# Swaps in a minibinder against an Acinetobacter PAAR domain-containing protein

The target was a PAAR domain-containing protein from Acinetobacter.

Target sequence: MAKAFAVHHSMTDHGGVIPATQMKATQMGIPFLVAGDGYFCARCSQWSTIIKSHDHVIFDGKAVAYVGDKLSCGATILPKQVHVVGESGGSS

Starting minibinder: GEELEEEENPVKKRIRIKSPSVGLDATIVFDANGKVTIEITEIRKGSRSLRRVIRRFIRRLLRRARRSRRLRRLIRKARRIFDEIVDNLQ

Structure prediction before any mutation:
Amino acid sequence: MAKAFAVHHSMTDHGGVIPATQMKATQMGIPFLVAGDGYFCARCSQWSTIIKSHDHVIFDGKAVAYVGDKLSCGATILPKQVHVVGESGGSS
Amino acid sequence: GEELEEEENPVKKRIRIKSPSVGLDATIVFDANGKVTIEITEIRKGSRSLRRVIRRFIRRLLRRARRSRRLRRLIRKARRIFDEIVDNLQ
Repeated sequence: MAKAFAVHHSMTDHGGVIPATQMKATQMGIPFLVAGDGYFCARCSQWSTIIKSHDHVIFDGKAVAYVGDKLSCGATILPKQVHVVGESGGSS
Repeated sequence: GEELEEEENPVKKRIRIKSPSVGLDATIVFDANGKVTIEITEIRKGSRSLRRVIRRFIRRLLRRARRSRRLRRLIRKARRIFDEIVDNLQ
């Protein structure tokens, strides 16, 4: 089953936002995240970096990150469209 | 134009596919164990044109590999990984 690539400014389930470090591989101006991209996780009080799940797609010498990949602090990369909440679609 | 470059050494086979018109610059890497990796140097266009160009490169590679079942299997693996990449480029 194919997984979605994570992109610049994807959020984590620890409330963080991950900036991309590579800017050459973009789609519509939004760079993809790669393993080793990270942010300071305030919840865990540590710097947190993406851990690769697959290595068959390489950007800038690093494995591409996927939605659902873990970071070193235990956080998980979320889909970009997680803010659609409270409409009737949750159970229908 | 479309450009195809091939490099081979005892450990790996590398095939660079490049199309400036659709913003594609990628390398297919086949290692000695049959693992297929796609290294992206540059990718800029939307999925419609890009998919067509990649499929044209894949057809060309399959024709060049018609005498090798192993290489054809590896090229088909590369096609599947490219499909994944293109599907992620909205």

Every structure and binding outcome described here came from computation, and none was measured.

## The binder's second helix and fourth strand

With Asn88Asp/Gln90Glu, predicted binding dropped sharply from that of the starting design. Near the end of the binder's second helix, Asn88 had hydrogen-bonded to the backbone of target Lys3 and Phe5 and rested against Ala4 and Phe5, while binder Gln90 only grazed target Gln27. The mutant could not be placed reliably on the target. Both swaps added negative charge, and one removed an amide hydrogen-bond donor, but the pair could not show which mattered.

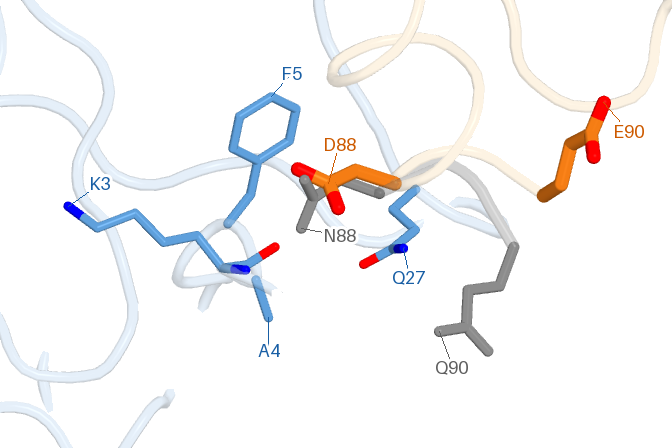
Asn88Asp/Gln90Glu beside target Lys3, Ala4, Phe5 and Gln27, with old side chains in gray, new ones in orange and target residues in blue. In every panel, a dashed line is a polar contact in that particular model; the description keeps to bonds found in a majority of the models.

Thr37Ile/Ile81Leu was predicted to underperform the starting design, which remained the current lead. Thr37, on the binder's fourth strand, had lain against target His56 and Ile58, whereas isoleucine only brushed them and Asp55. Leu81 in the helix still met target His56, but nearby binder Glu84 lost its hydrogen bond to that histidine and its packing against target Phe5 and Tyr66. Either swap could have unsettled this cluster.

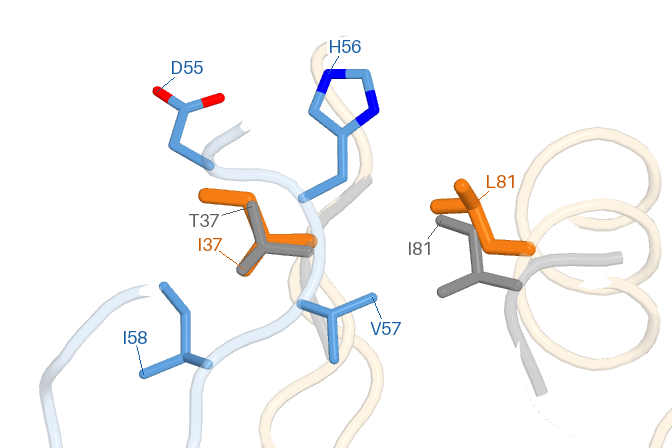
Thr37Ile/Ile81Leu with target Asp55, His56, Val57 and Ile58.

Against the current lead, Ile40Leu/Ile85Val was predicted to make a poorer binder. Leu40 kept the strand's backbone hydrogen bond to target Ile58 and its contact with Phe59, and also reached Val57. In the helix, Val85 met target Phe5 and Val57 just as isoleucine had. With no partner lost, the contacts did not explain the decline.

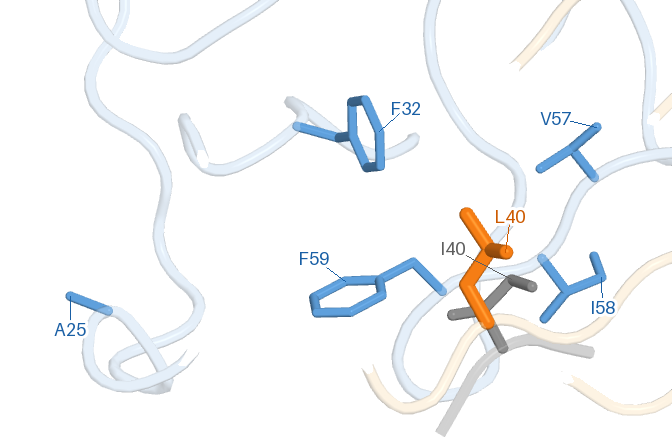
Ile40Leu among target Ala25, Phe32, Val57, Ile58 and Phe59.

Predicted binding rose with Leu89Ala/Gln90Thr, and this mutant became the current lead. Leu89 had pressed against target Gln27 and Phe32, while alanine made only light contact with Thr26, Gln27, Met28 and Phe32. The binder's terminal residue stayed peripheral, skimming target Met28 instead of Gln27. Elsewhere, binder Ile43 gained a backbone hydrogen bond with target Thr26. Less bulk at the helix tip may have let the strand settle closer, although the two swaps shared the credit.

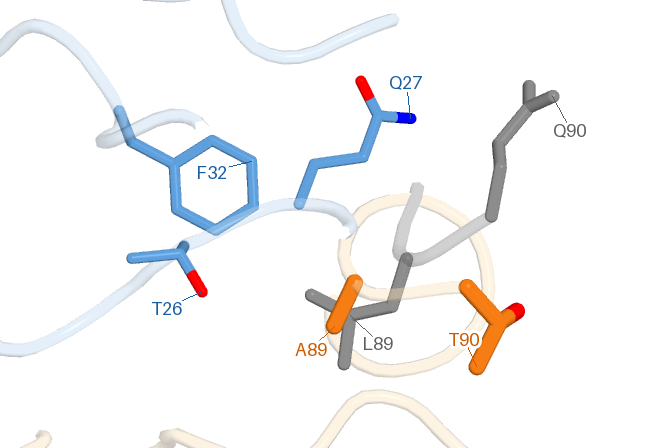
Leu89Ala/Gln90Thr near target Thr26, Gln27 and Phe32.

## Binder position 39 and the end of the helix

Glu39Gln performed like the current lead in the prediction and was not kept. Glutamine lay against target Ile58 as glutamate had. The swap removed a charge while preserving the shape, so the charge at this strand position apparently contributed little.

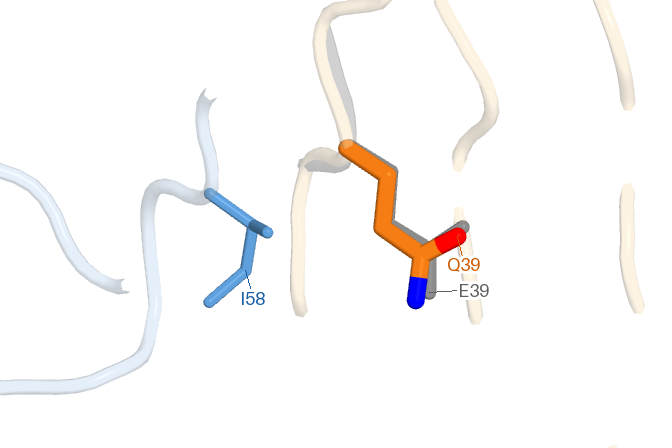
Glu39Gln beside target Ile58.

Glu39Phe was predicted to leave binding essentially unchanged, and the current lead stayed. The ring also rested on target Ile58 and found no further partner. An aromatic group might seem a better match for isoleucine, but the methylenes of glutamate perhaps already supplied what this contact could offer.

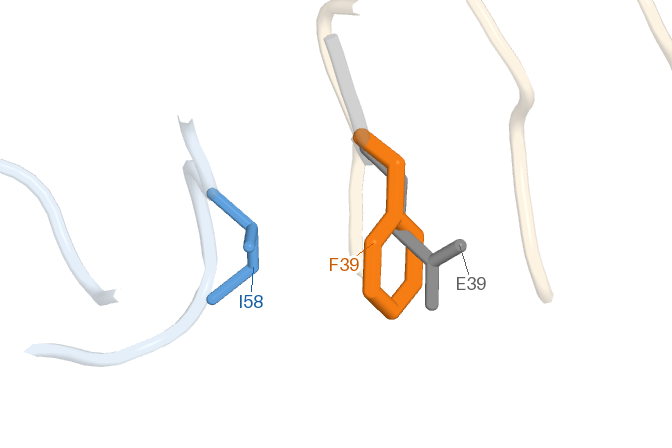
Glu39Phe beside target Ile58.

Modelled binding fell steeply with Glu84Phe. From the binder's helix, Glu84 had hydrogen-bonded to target His56 and Tyr66 while lying against Phe5 and Tyr66. The mutant gave no trustworthy complex. Although the surroundings were aromatic, phenylalanine could form neither hydrogen bond, and its ring may also have been too bulky for the site.

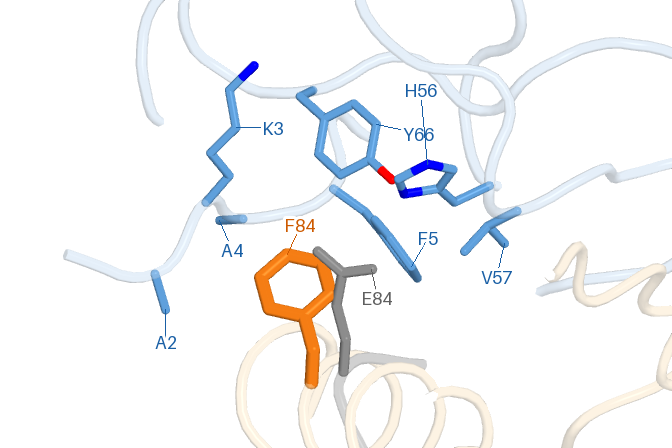
Glu84Phe with target residues including Phe5, His56, Val57 and Tyr66.

Glu39Trp/Thr90Tyr came out behind the current lead in the prediction. Trp39 retained the contact with target Ile58 and extended to Gly61, while Tyr90 merely skimmed target Gln27 and Met28, where threonine had skimmed Met28. The larger rings brought little new contact, though neither the reason for the loss nor the swap responsible was evident.

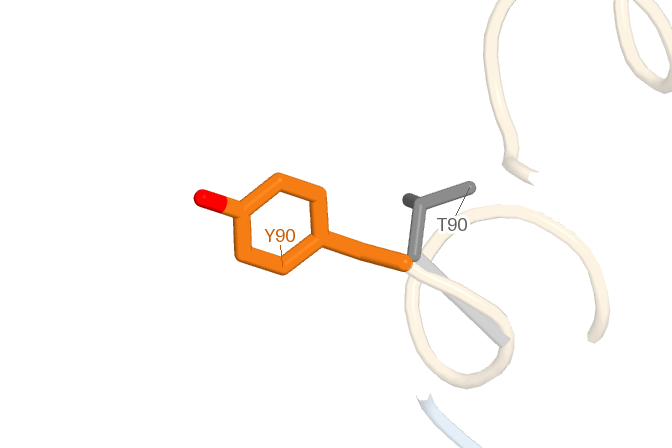
Thr90Tyr, with no target residue near enough to be drawn.

## The end of the strand and the neighbouring helix

Against the current lead, Arg44Gly was predicted to give a better binder, and it was carried forward. Arg44, in the loop just after the binder's fourth strand, had made only glancing contact with target Lys24 and Thr26. Glycine instead formed a hydrogen bond to Thr26 through its backbone. Its conformational freedom probably let the loop approach the target's strand, and removing a positive charge near Lys24 may have helped too.

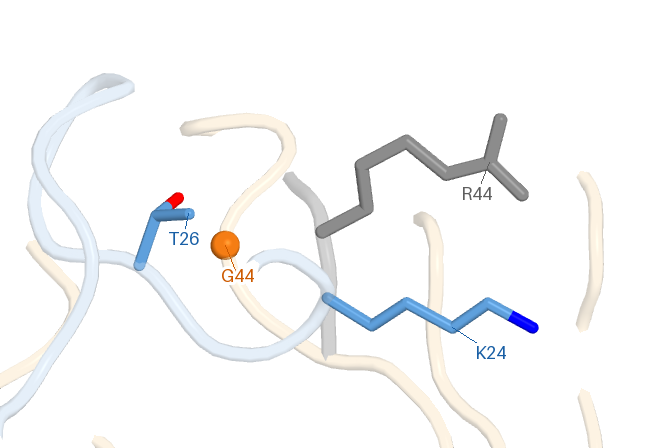
Arg44Gly near target Lys24 and Thr26.

Predicted binding dropped heavily with Ala89Ile. Isoleucine sat firmly against target Phe32, one of the residues that alanine had only brushed. However, binder Ile43 lost its backbone hydrogen bond with target Lys24, binder Gly44 lost its bond to target Thr26, and binder Asn88 lost contact with Phe32. The larger side chain seemed to act as a wedge, making one hydrophobic contact at the expense of the backbone pairing nearby.

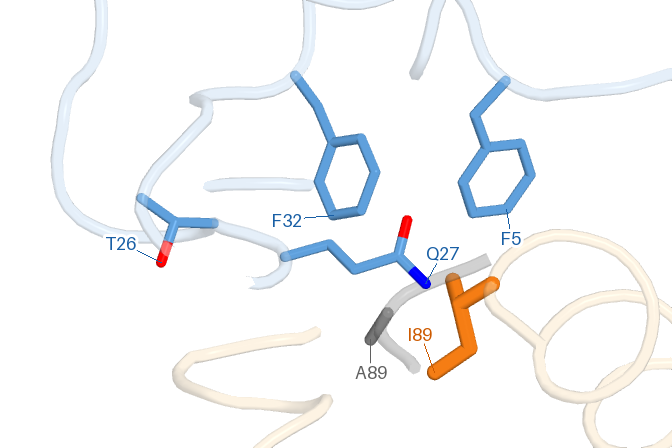
Ala89Ile with target Phe5, Thr26, Gln27 and Phe32.

Glu42Lys/Ala89Leu was predicted to fall far short of the current lead. Glu42 on the strand had lightly touched target Lys24, and lysine found no stable partner. Leu89 leaned on target Phe32, while binder Ile43 lost its backbone bonds with target Lys24 and Thr26 and its contact with Ala25. The resemblance to Ala89Ile pointed to bulk at position 89, although repulsion between the two lysines could have contributed.

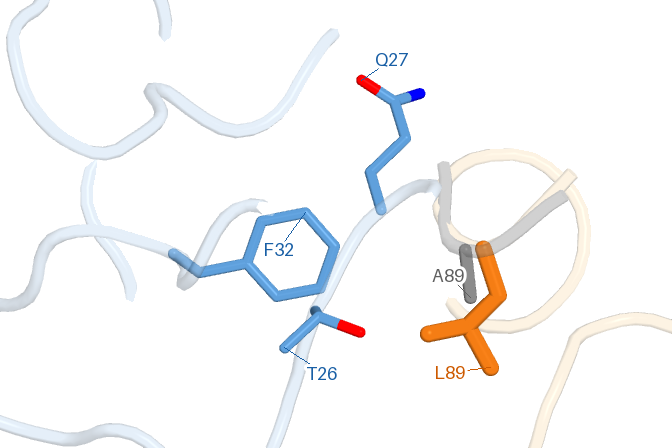
Ala89Leu near target Thr26, Gln27 and Phe32.

Against the current lead, Ile38Glu/Glu84Asp was predicted to make a much poorer binder. Binder Ile38 had paired its backbone with target His56 and Ile58, and binder Glu84 had hydrogen-bonded to target His56 and Tyr66. No dependable binding geometry emerged for the mutant. Glutamate favors a strand less than isoleucine does, and aspartate has a shorter reach than glutamate, so either swap was a plausible cause.

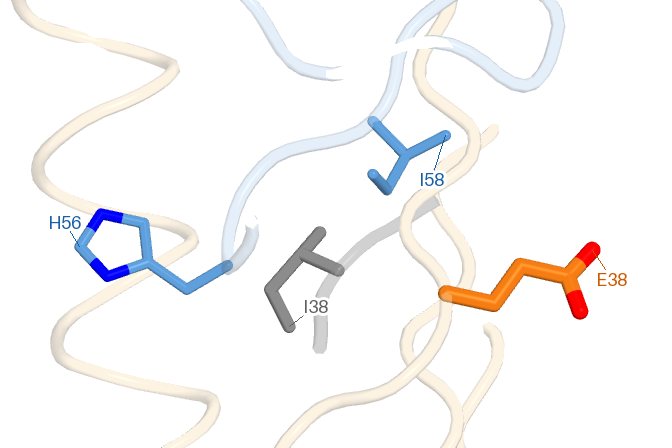
Ile38Glu beside target His56 and Ile58, with the mutant laid onto the earlier design's pose.

Computed binding declined with Gly44Met/Glu84Ser. Met44 lay against target Lys24 but gave up the backbone bond to Thr26, and binder Ile43 lost contact with target Ala25. Ser84 only grazed target Ala2, Lys3 and Phe5, without glutamate's hydrogen bonds to His56 and Tyr66. Both positions lost polar interactions, so the cost could not be assigned to one alone.

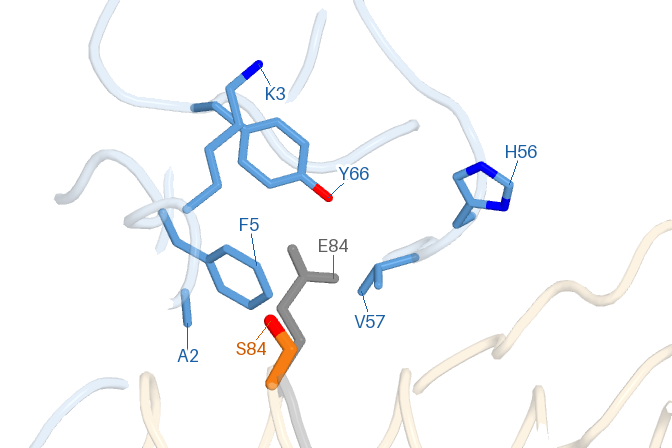
Glu84Ser with target residues including Lys3, Phe5, His56 and Tyr66.

Ile85Met underperformed the current lead by a wide margin in the prediction. Ile85 had bridged target Phe5 and Val57, but methionine kept only Val57. Binder Glu84 also lost contact with Phe5, and the bonds from binder Ile43 to target Lys24 and binder Gly44 to target Thr26 disappeared. A compact, branched side chain probably seated the helix in a way that the longer, more flexible methionine could not.

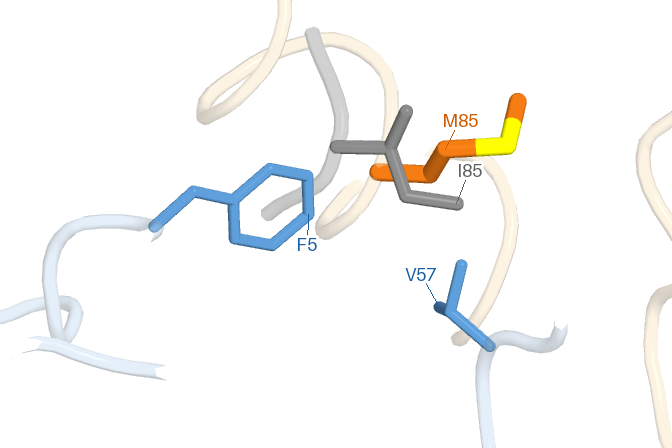
Ile85Met with target Phe5 and Val57.

## Along the binder's fourth strand

Val36Leu was predicted to bind about as well as the current lead and was not adopted. Both side chains made only marginal contact with target His56. The position seemed peripheral enough to accept a modest enlargement without benefit or harm.

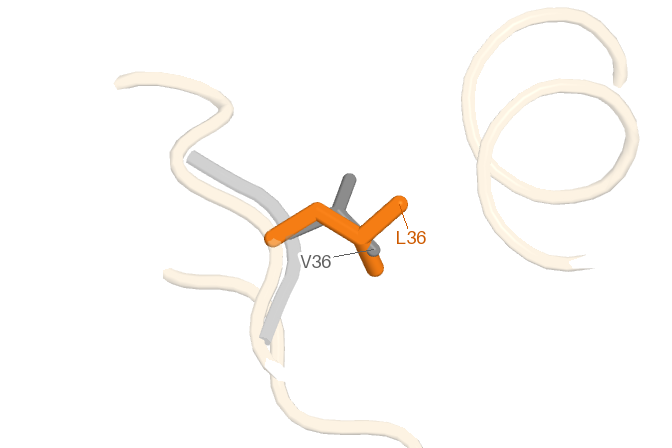
Val36Leu, with no target residue close enough to be shown.

Predicted binding improved with Ile40Val, which became the current lead. Valine preserved the backbone hydrogen bond with target Ile58 and the contact with Phe59, so the contacts alone did not account for the gain. It kept the beta branching that suits a strand while shedding one carbon, and perhaps fitted more easily. That reading agreed with the earlier decline involving Ile40Leu, although that swap had not been tested alone.

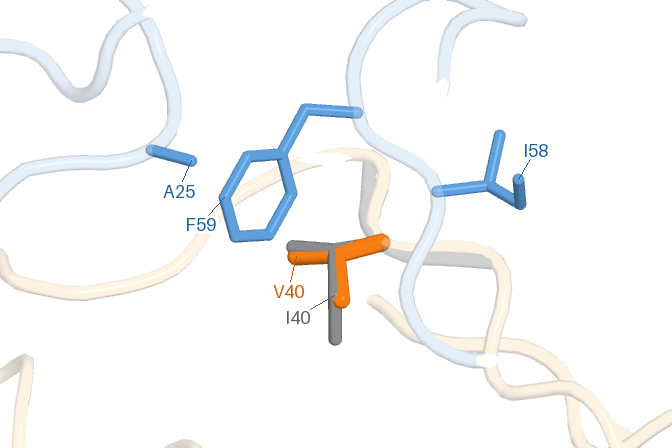
Ile40Val among target Ala25, Ile58 and Phe59.

Val36Tyr/Thr41Trp was predicted to do far worse than the current lead. Binder Val36 and Thr41 had only brushed target His56 and Lys24, respectively, yet the mutant's position on the target could not be modelled with confidence. Replacing two beta-branched residues with large rings may have disturbed the strand or crowded its approach. Light contact evidently did not guarantee freedom to substitute.

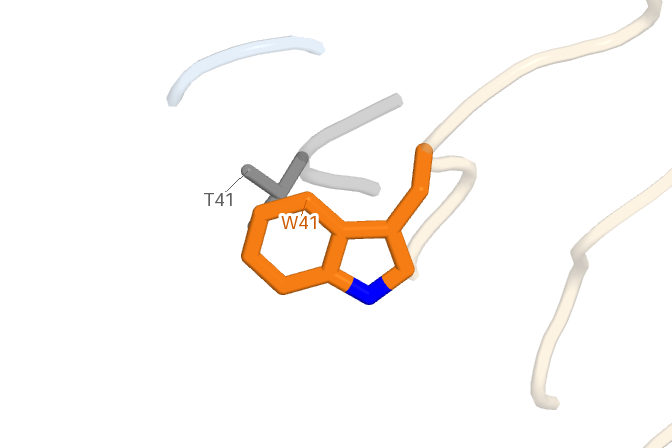
Thr41Trp, with no target residue within range of the drawing.

## Position 88 in the binder's helix

Against the current lead, Asn88Asp on its own was predicted to make a far poorer binder. Aspartate kept asparagine's contacts with target Ala4, Phe5 and Phe32, its hydrogen bond to the backbone of Phe5, and the bond from its own backbone to target Gln27. The contacts therefore offered no explanation, but enclosing a charge between aromatic rings would probably be costly. This swap might also have been enough to explain the earlier result with Asn88Asp/Gln90Glu.

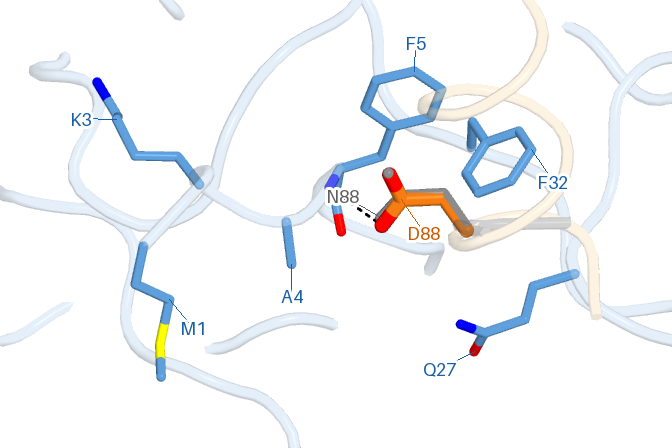
Asn88Asp with target residues including Ala4, Phe5, Gln27 and Phe32.

Predicted binding dropped sharply with Asn88Ser. Serine still met target Ala4 and Phe5 and hydrogen-bonded to the backbone of Lys3 and Phe5, but lost Gln27 and Phe32. Binder Ile43 picked up target Phe32 and binder Ala89 picked up Phe5. Meanwhile, Ile43 lost its bond with target Lys24 and its contact with Ala25, and binder Thr37 lost target Ile58. Neutrality alone was not enough, suggesting that asparagine's size and amide group both mattered.

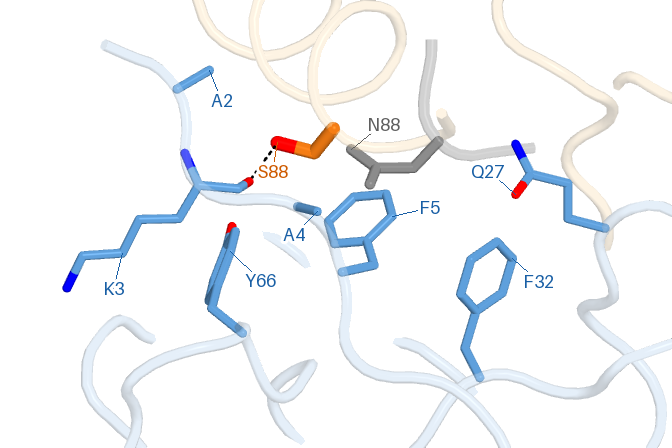
Asn88Ser with target residues including Lys3, Ala4, Phe5, Gln27 and Phe32.

## The whole interface

The best design carried Ile40Val/Arg44Gly/Leu89Ala/Gln90Thr. It was predicted to bind far better than the starting design, and its interface was modelled with confidence.

Final minibinder: GEELEEEENPVKKRIRIKSPSVGLDATIVFDANGKVTIEVTEIGKGSRSLRRVIRRFIRRLLRRARRSRRLRRLIRKARRIFDEIVDNAT

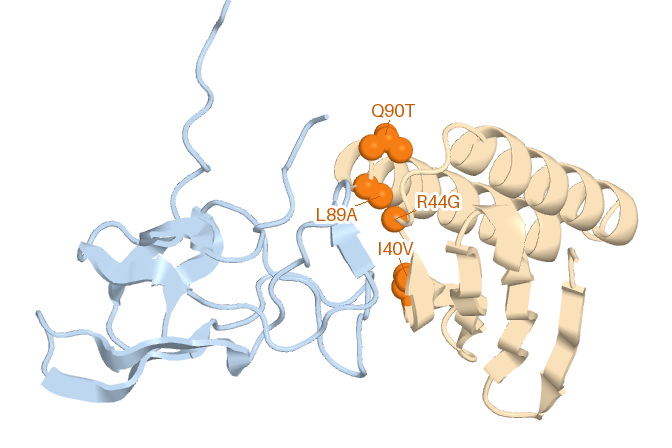
The whole final complex, with the target in pale blue, the binder in pale orange and the side chains that differ from the start as orange spheres.

The predictions favored a binder strand that paired its backbone with two stretches of the target. Binder Ile38 and Val40 bonded to the stretch containing target His56 and Ile58, while binder Ile43 and Gly44 bonded to the one containing target Lys24 and Thr26. Valine was preferred at position 40, against target Phe59, and glycine at 44. Alongside these, binder Thr37 lay against target His56 and Ile58, and binder Lys35 formed a salt bridge with target Asp55, though that lysine was never varied. Position 39 accepted glutamate, glutamine or phenylalanine about equally.

On the binder's helix, the predictions favored glutamate at 84 to reach target His56 and Tyr66, isoleucine at 85 to bridge target Phe5 and Val57, and asparagine at 88 to bond with the backbone of Phe5. Binder Ile81 added contact with target His56. Alanine suited position 89, apparently by leaving room for the strand to pair.

The predictions disfavored bulk at binder position 89, methionine at 85, aspartate or serine at 88, and every mutant that replaced Glu84. Adding large rings at the margins brought no predicted benefit. Overall, they favored keeping the helix's polar contacts intact and trimming nearby side chains so that the two backbones could meet.